# A nanobody against a DUF6514 family protein

An arginine projects from a strand of the target, a DUF6514 family protein from Gemmiger, amid a largely hydrophobic site. Every structure and binding outcome here is computed, not measured.

Target sequence: MKIVFLYRCIPYRISLPDAGVCLTYGLAALQRTDAGWQTLQLVPDVSVNRALVEELAIRCTVNQLEPCHMEDVIEDALAF

Starting nanobody: QVQLVESGGGLVQAGGSLRLSCAASGSVSGIYLMGWYRQAPGKQRELVAVIIGRTKTSYADSVEGRSTISSDNAKNTVYLQLSSLKPEDTAVYYCNAVVEDPRNPVRLPDYWGQGTQVTVSS

Here is the predicted structure of the unmutated complex.
């Protein structure tokens, strides 16, 4: 097995009309390069639930999810 | 900056066991992934085992069932327990760490130790 993709939970600040500035979490996919890891794809504002997005990032990394499937995996995690 | 120091390598007979250690120092609070790679002479470096988010583990097929990666978060140390060792496990074993940097959303560097030799005799 190879680890060629890494997924990380990224914090974001967003503005909501009725709630002001809130902390939310996105999911980033990174690709292995000679110099380390470079971001390929970022889905901001996946969930305000940090633990959900952190566990999702770990699962995607362990399973070596191809980044083209990120949106499907995010939808499934949020539907649960 | 993170420094990684491997230890625990050595000469062992086939069927034996070893525990490798990787001690991390420096800015260790952001470590997201730690793993073990190995490189035998004339071969490409290959993944052996990885621990992600201090909780989830994954193993190469060649060592699955014969290895356990674990962490001692208080000591910032990751272990690789190898058992039922075979001559083909002979290699230099390298520790790797990936460190989160919230100030750099584009790139994450990784860090490598100097390696520890494991030699399995028949």
């Amino acid at each position: 097995m190879k680890i060629v993709f890494l997924y990380r939970c990224i914090p974001y600040r967003i503005s909501l009309p009725d709630a002001g500035v809130c902390l939310t979490y996105g999911l980033a996919a990174l690709q292995r390069t000679d110099a380390g890891w470079q971001t390929l794809q970022l889905v901001p504002d996946v969930s305000v639930n940090r633990a959900l997005v952190e566990e999702l990032a770990i699962r995607c990394t362990v399973n070596q999810l191809e980044p083209c499937h990120m949106e499907d995996v995010i939808e499934d995690a949020l539907a649960f | 900056q993170v420094q990684l120091v491997e230890s625990g390598g050595g000469l062992v007979q086939a069927g034996g066991s070893l525990r490798l250690s990787c001690a991390a120092s420096g800015s260790v609070s952001g470590i997201y992934l730690m793993g073990w790679y190995r490189q035998a002479p004339g071969k490409q470096r290959e993944l052996v085992a990885v621990i992600i988010g201090r909780t989830k583990t994954s193993y190469a097929d060649s060592v699955e069932g014969r290895s356990t990666i674990s962490s001692d978060n208080a000591k910032n140390t990751v272990y690789l327990q190898l058992s039922s060792l075979k001559p083909e496990d002979t290699a230099v074993y390298y520790c790797n760490a990936v460190v989160e940097d919230p100030r750099n959303p584009v790139r994450l560097p990784d860090y490598w130790g100097q390696g520890t030799q494991v030699t399995v005799s028949s």

Numbering runs sequentially along each chain, not by an antibody scheme. Each candidate alters the template, the best design so far. Changed residues belong to the binder, and the partners they touch belong to the target.

## CDR1 and the loops beside it

Tyr32 in CDR1 rests on Leu6 and Ile58 and hydrogen-bonds to Tyr7's backbone. Leu108 in CDR3 lies against Arg8 and Leu30, pairing backbones with Trp37. Should I expect Tyr32→Phe/Leu108→Val to boost binding?

Result: No, a decline is predicted. Phe32 meets Leu6 and Arg8 but lacks the hydrogen-bonding hydroxyl. Val108 leaves Arg8, as do the backbone bonds from binder Asp101 and Asn104, which may explain the decline.

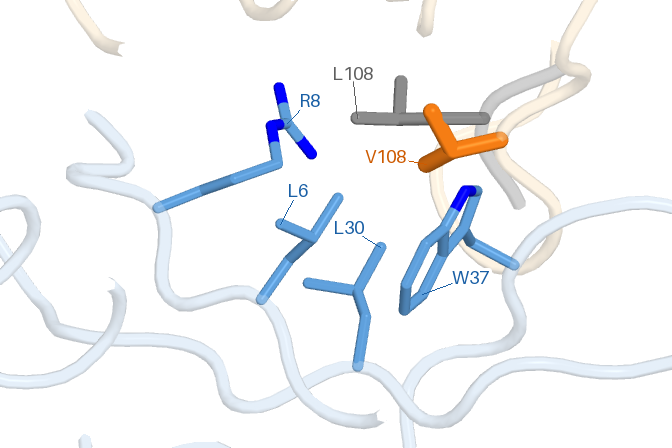
Leu108→Val near target Leu6, Arg8, Leu30 and Trp37, with the old side chain gray, the new orange and target residues blue. Throughout, dashed lines are the polar contacts of just the one model drawn; only those that persist from model to model count as bonds in the text.

Val98 in CDR3 touches Trp37. In the model, does Tyr32→Val/Val98→Leu tighten or loosen the complex?

Result: It loosens the modelled complex greatly, leaving no reliable pose. Valine may be too short to replace the ring, though Leu98 could contribute.

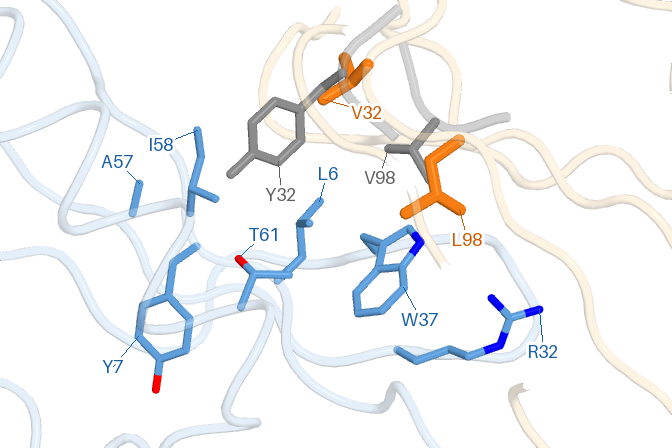
Tyr32→Val/Val98→Leu near target Leu6, Trp37 and Ile58.

The backbone of Asp101 in CDR3 bonds to Arg8. If built, would Tyr32→Asn/Asp101→Glu outbind the template?

Result: Probably not; it is predicted to fall short. Asn32 only grazes Leu6, and Glu101 hardly reaches Arg8. A small amide probably covers this nonpolar patch poorly.

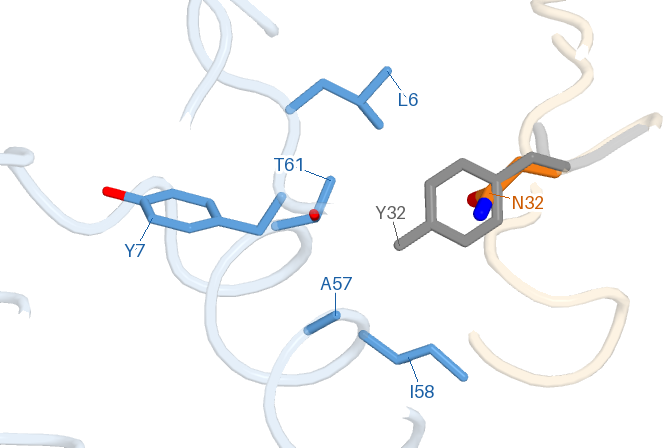
Tyr32→Asn near target Leu6, Tyr7 and Ile58.

Should I expect a boost from Tyr32→Asn/Leu108→Ile, which alters the contacts with Leu6 and Leu30?

Result: No, expect a steep decline. The model finds no convincing placement, and either the missing ring or isoleucine's different shape could be responsible.

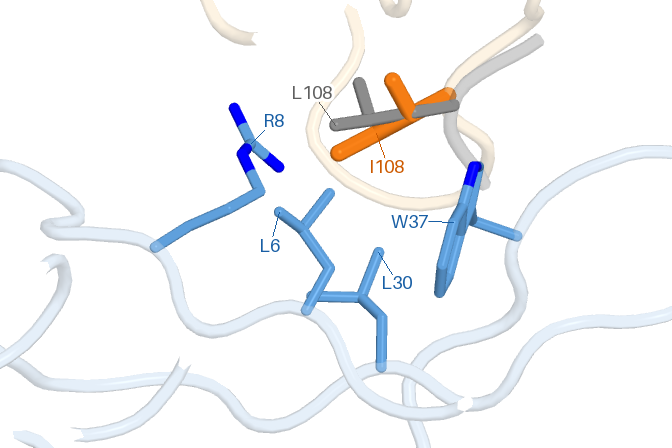
Leu108→Ile near target Arg8, Leu30 and Trp37.

Tyr59 in CDR2 brushes Met1. Does Tyr59→Arg/Leu108→Ile tighten or loosen the modelled complex?

Result: It loosens in the model, and the pose is uncertain. Two setbacks now share Ile108, but neither isolates it.

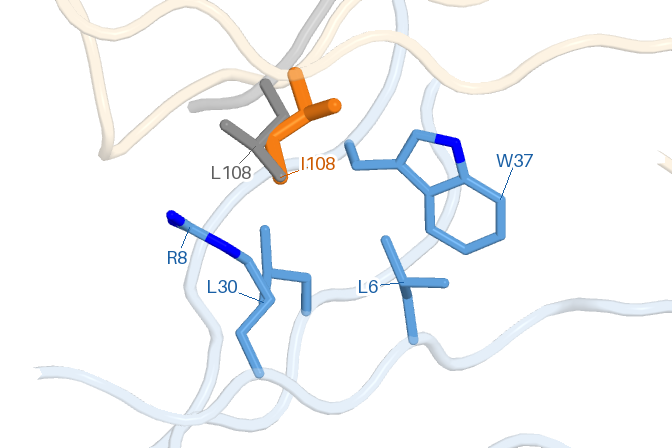
Leu108→Ile beside target Leu6, Arg8, Leu30 and Trp37.

Lys56 in CDR2 lies against helical Ile58 and Val62. Would Tyr32→Phe/Lys56→Glu, once made, beat the template?

Result: Most likely yes, by prediction, and both changes enter the template. Phe32 keeps Leu6, and Glu56 keeps both helix contacts, presumably through its carbon stem. Binder Val98 gains Leu6, and binder Asp110 gains Trp37. Tyrosine's hydroxyl appears dispensable, but the credit cannot be divided.

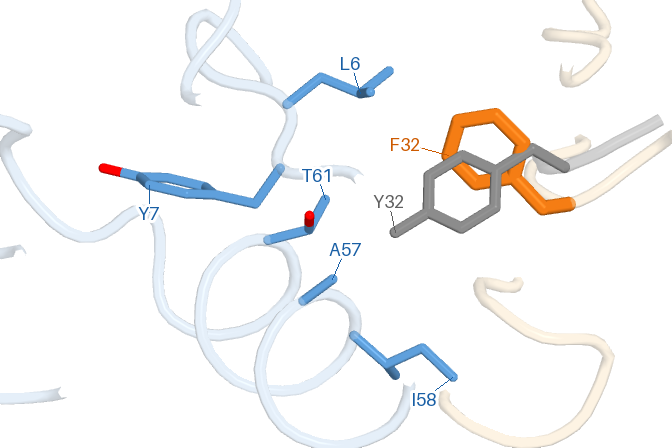
Tyr32→Phe near target Leu6, Tyr7 and Ile58.

## The helix and the strands

Ser58 in CDR2 skims Met1. Should I expect Ser58→Leu to boost binding?

Result: No, a decline is predicted. Leucine reaches Met1, Ile3 and Val62, so added contact is not enough. Its nonpolar bulk may fit awkwardly.

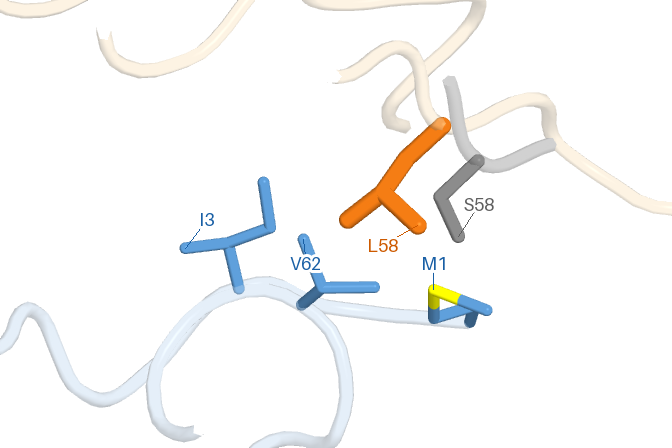
Ser58→Leu near target Met1, Ile3 and Val62.

Asn104 in CDR3 bonds to Arg8 through its backbone. Computationally, does Asn104→Asp tighten or loosen the complex?

Result: It loosens the predicted complex sharply. Asp104 holds no lasting contact, binder Asp101 loses its Arg8 bond, and binder Asp110 leaves Trp37. Although a carboxylate might seem suited to arginine, it may rearrange this already acidic loop.

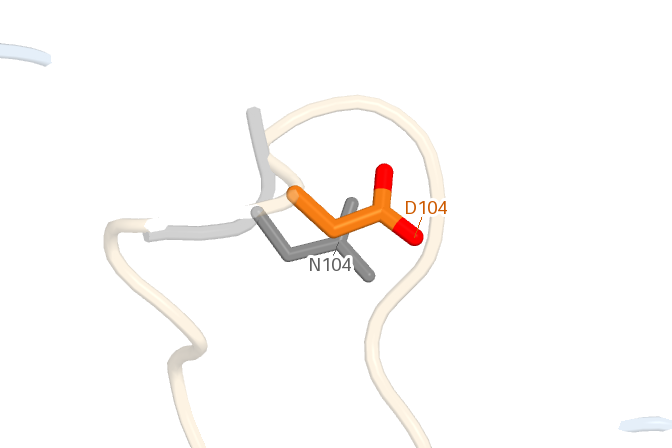
Asn104→Asp, with no target residue close enough to draw.

Gly53 in CDR2 sits just within reach of Ile58. Assuming Gly53→Val were built, would it beat the template?

Result: Probably not; it is predicted to fall far short, with no trustworthy pose. The loop may need glycine's small size or backbone freedom.

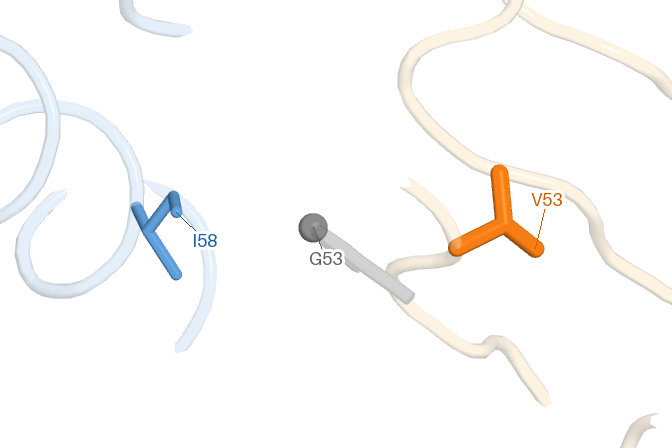
Gly53→Val laid onto the earlier design's pose, beside target Ile58.

Ile52 in CDR2 covers Ile58, Thr61 and Val62, while Leu108 still meets Arg8, Leu30 and Trp37. Should I expect Ile52→Val/Leu108→Val to boost binding?

Result: Yes, a boost is predicted, and both are carried forward. Val52 keeps its helix partners, Val108 nestles against Leu6, Arg8 and Trp37, and binder Phe32 gains Arg8 and Thr61, although binder Val98 and Asp101 lose contacts. Smaller side chains may let the surfaces settle together. Val108 also appeared in a weaker candidate, so context seems to matter.

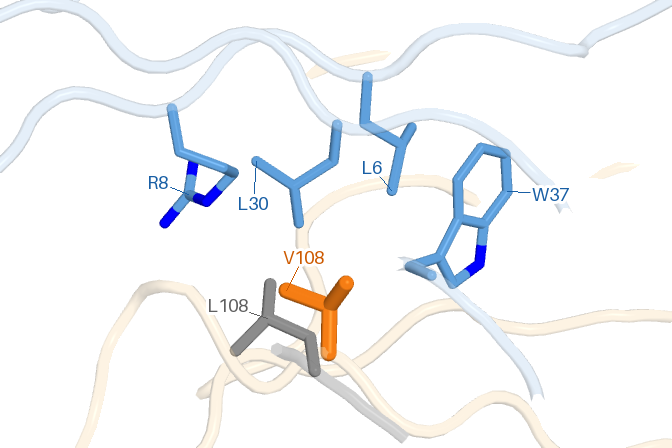
Leu108→Val among target Leu6, Arg8, Leu30 and Trp37.

## Around the target's Ile10 and Met1

Val98 now just brushes Leu6 and Trp37, and Pro105 in CDR3 rests on Ile10. In the model, does Val98→Leu/Pro105→Thr tighten or loosen the complex?

Result: The modelled complex loosens. Leu98 presses on Leu6 and Trp37, and Thr105's backbone bonds to Arg8. However, binder Phe32 leaves the helix and binder Val106 leaves Ile10, perhaps outweighing those gains.

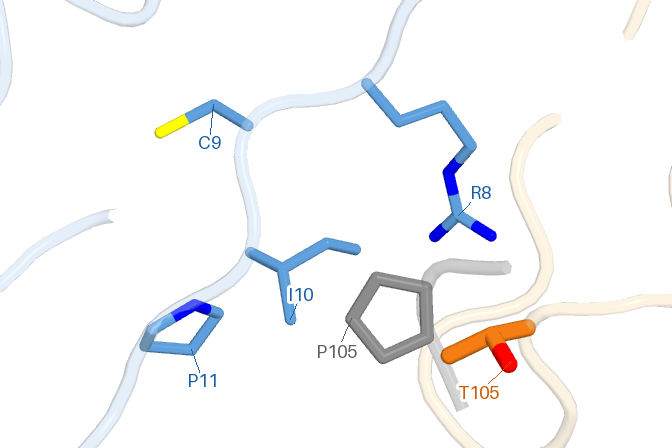
Pro105→Thr near target Arg8, Ile10 and Pro11.

Thr55 in CDR2 grazes Ile58, and Ser58 lies against Met1. If made, would Thr55→Ile/Ser58→Tyr outbind the template?

Result: Probably not; the prediction is far weaker and the pose unresolved. Bulk at binder position 58 is a plausible cause, but Ile55 is not tested separately.

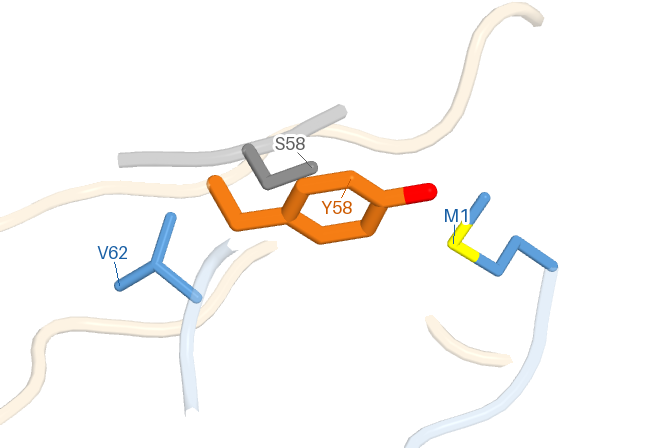
Ser58→Tyr near target Met1 and Val62.

Pro105 touches Ile10, and Asp110 in CDR3 forms a salt bridge with Arg32. Should I expect a boost from Pro105→Ala/Asp110→Glu?

Result: No, expect essentially no change, so the template stays. Glu110 keeps the bridge and hydrogen-bonds to Trp37, while Ala105's backbone bonds to Arg8. These and other new bonds may be offset by lost packing on Ile10 and Arg8.

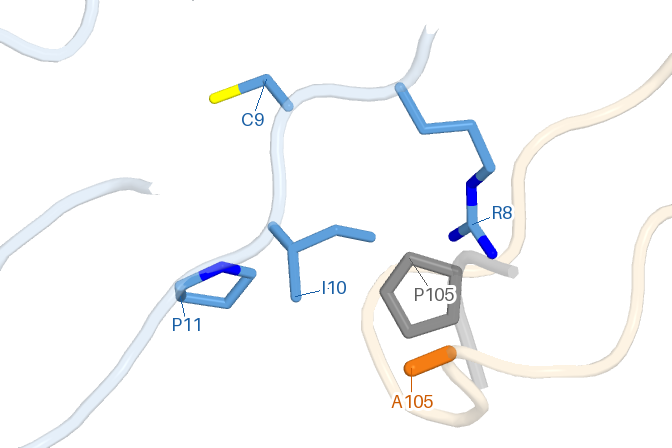
Pro105→Ala near target Arg8, Ile10 and Pro11.

Val108 sits among Leu6, Arg8 and Trp37. Does Pro105→Val/Val108→Tyr tighten or loosen the modelled complex?

Result: It loosens in the model. Val105 keeps Ile10 and bonds to Thr39 through its backbone. Tyr108 adds Leu30 and a hydrogen bond to Arg8, but binder Val106 loses Ile10. The contacts do not readily explain the decline.

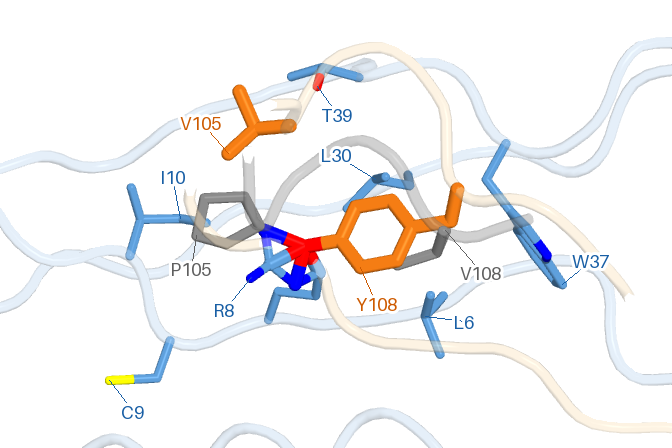
Pro105→Val/Val108→Tyr near target Arg8, Ile10, Leu30 and Trp37.

Val106 in CDR3 rests on Ile10, while Thr55 hardly meets Ile58. Would Thr55→Gly/Val106→Phe, if built, beat the template?

Result: Probably not; it is predicted to trail badly. Phe106 reaches Ile10 and Leu42, while Gly55 makes no stable contact. The ring may be too large, or glycine may unsettle CDR2.

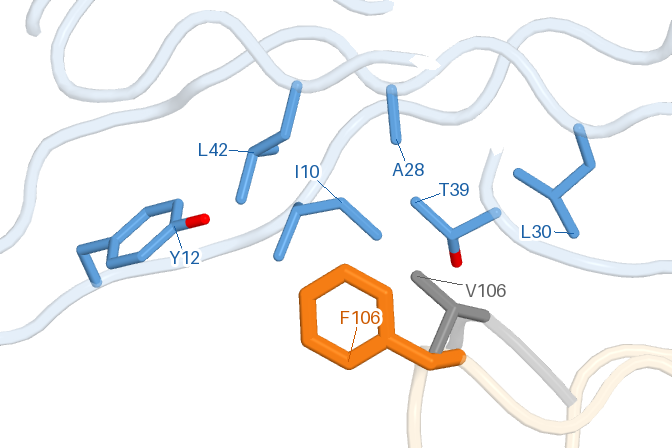
Val106→Phe near target Ile10, Leu30 and Leu42.

Should I expect a boost from Ser58→Phe/Val108→His, which places rings where the binder meets Met1 and Trp37?

Result: No, a large decline is predicted, without a dependable pose. Every candidate with a ring at either position has fared worse, suggesting limited room.

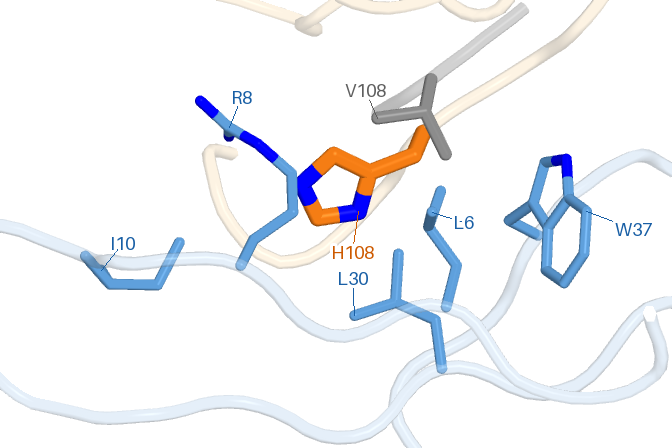
Val108→His near target Leu6, Arg8 and Trp37.

Ser58 still contacts Met1. In the model, does Ser58→Asn tighten or loosen the complex?

Result: It tightens the predicted complex and joins the template. Asn58 keeps Met1 and hydrogen-bonds to Val62's backbone. A compact amide apparently supplies a polar link that serine and the bulkier replacements do not.

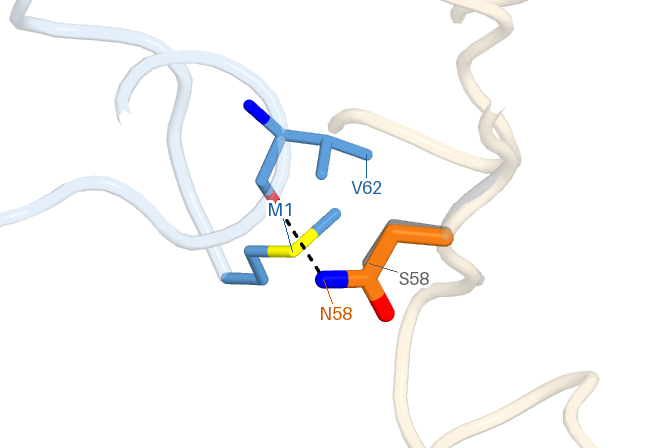
Ser58→Asn near target Met1 and Val62.

Arg54 in CDR2 has no regular partner, and Val106 now only skims Ile10, Ala28, Leu30, Trp37 and Thr39. Assuming Arg54→Gly/Val106→Leu were built, would it beat the template?

Result: Most likely yes, according to the model, and both are kept. Leu106 settles on Ile10 and binder Pro105 gains a backbone bond to Arg8, though binder Phe32 loses Ile58. Leucine's reach may help, but Gly54, still without contacts, could also matter by relaxing its loop.

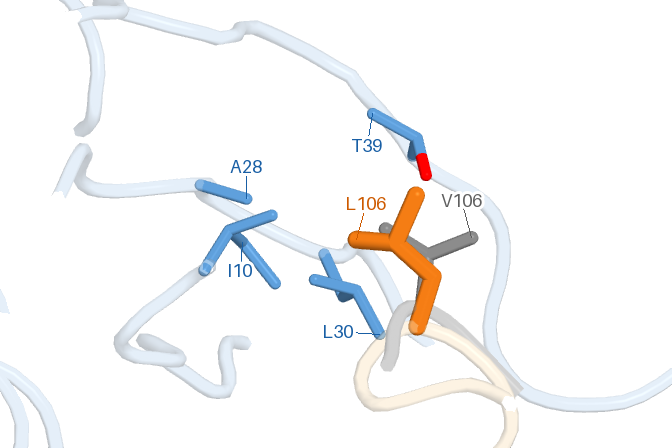
Val106→Leu near target Ile10, Ala28, Leu30 and Thr39.

## What this target wants

The best design overall carries Tyr32→Phe/Ile52→Val/Arg54→Gly/Lys56→Glu/Ser58→Asn/Val106→Leu/Leu108→Val. It is predicted to bind far better than the start, with a confidently modelled interface.

Its sequence: QVQLVESGGGLVQAGGSLRLSCAASGSVSGIFLMGWYRQAPGKQRELVAVIVGGTETNYADSVEGRSTISSDNAKNTVYLQLSSLKPEDTAVYYCNAVVEDPRNPLRVPDYWGQGTQVTVSS

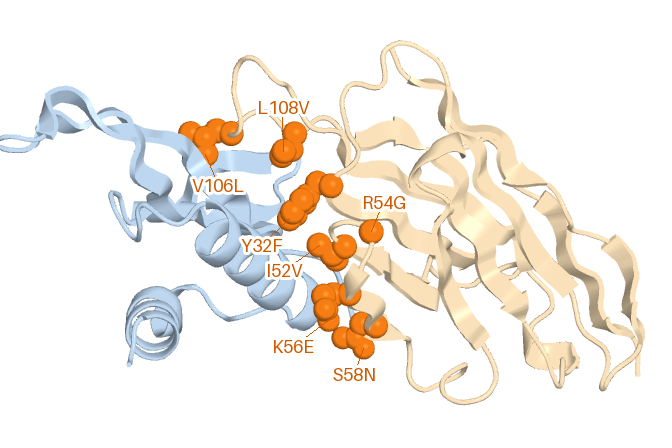
The final complex, with the target pale blue, the binder pale orange and side chains that differ from the start as orange spheres.

On the target's strands, the predictions favor moderately sized nonpolar binder residues: Val108 against Leu6, Arg8 and Trp37, and Pro105 and Leu106 against Ile10. They favor an aromatic ring at binder position 32, beside Arg8 and Thr61, and an acid at 110 for the target's Arg32. Binder Glu100 also lies against Arg8.

Along the helix, they favor binder Val52 and Glu56 for packing and Asn58 for a backbone hydrogen bond. The binder's framework Leu47 and CDR2 Val50 cover the target's Ile3.

The clearest binder changes to avoid, each modelled alone, are Gly53→Val, Asn104→Asp and Ser58→Leu. Paired changes also argue, less firmly, against small residues at 32, leucine at 98, isoleucine at 108, and rings at 58, 106 or 108.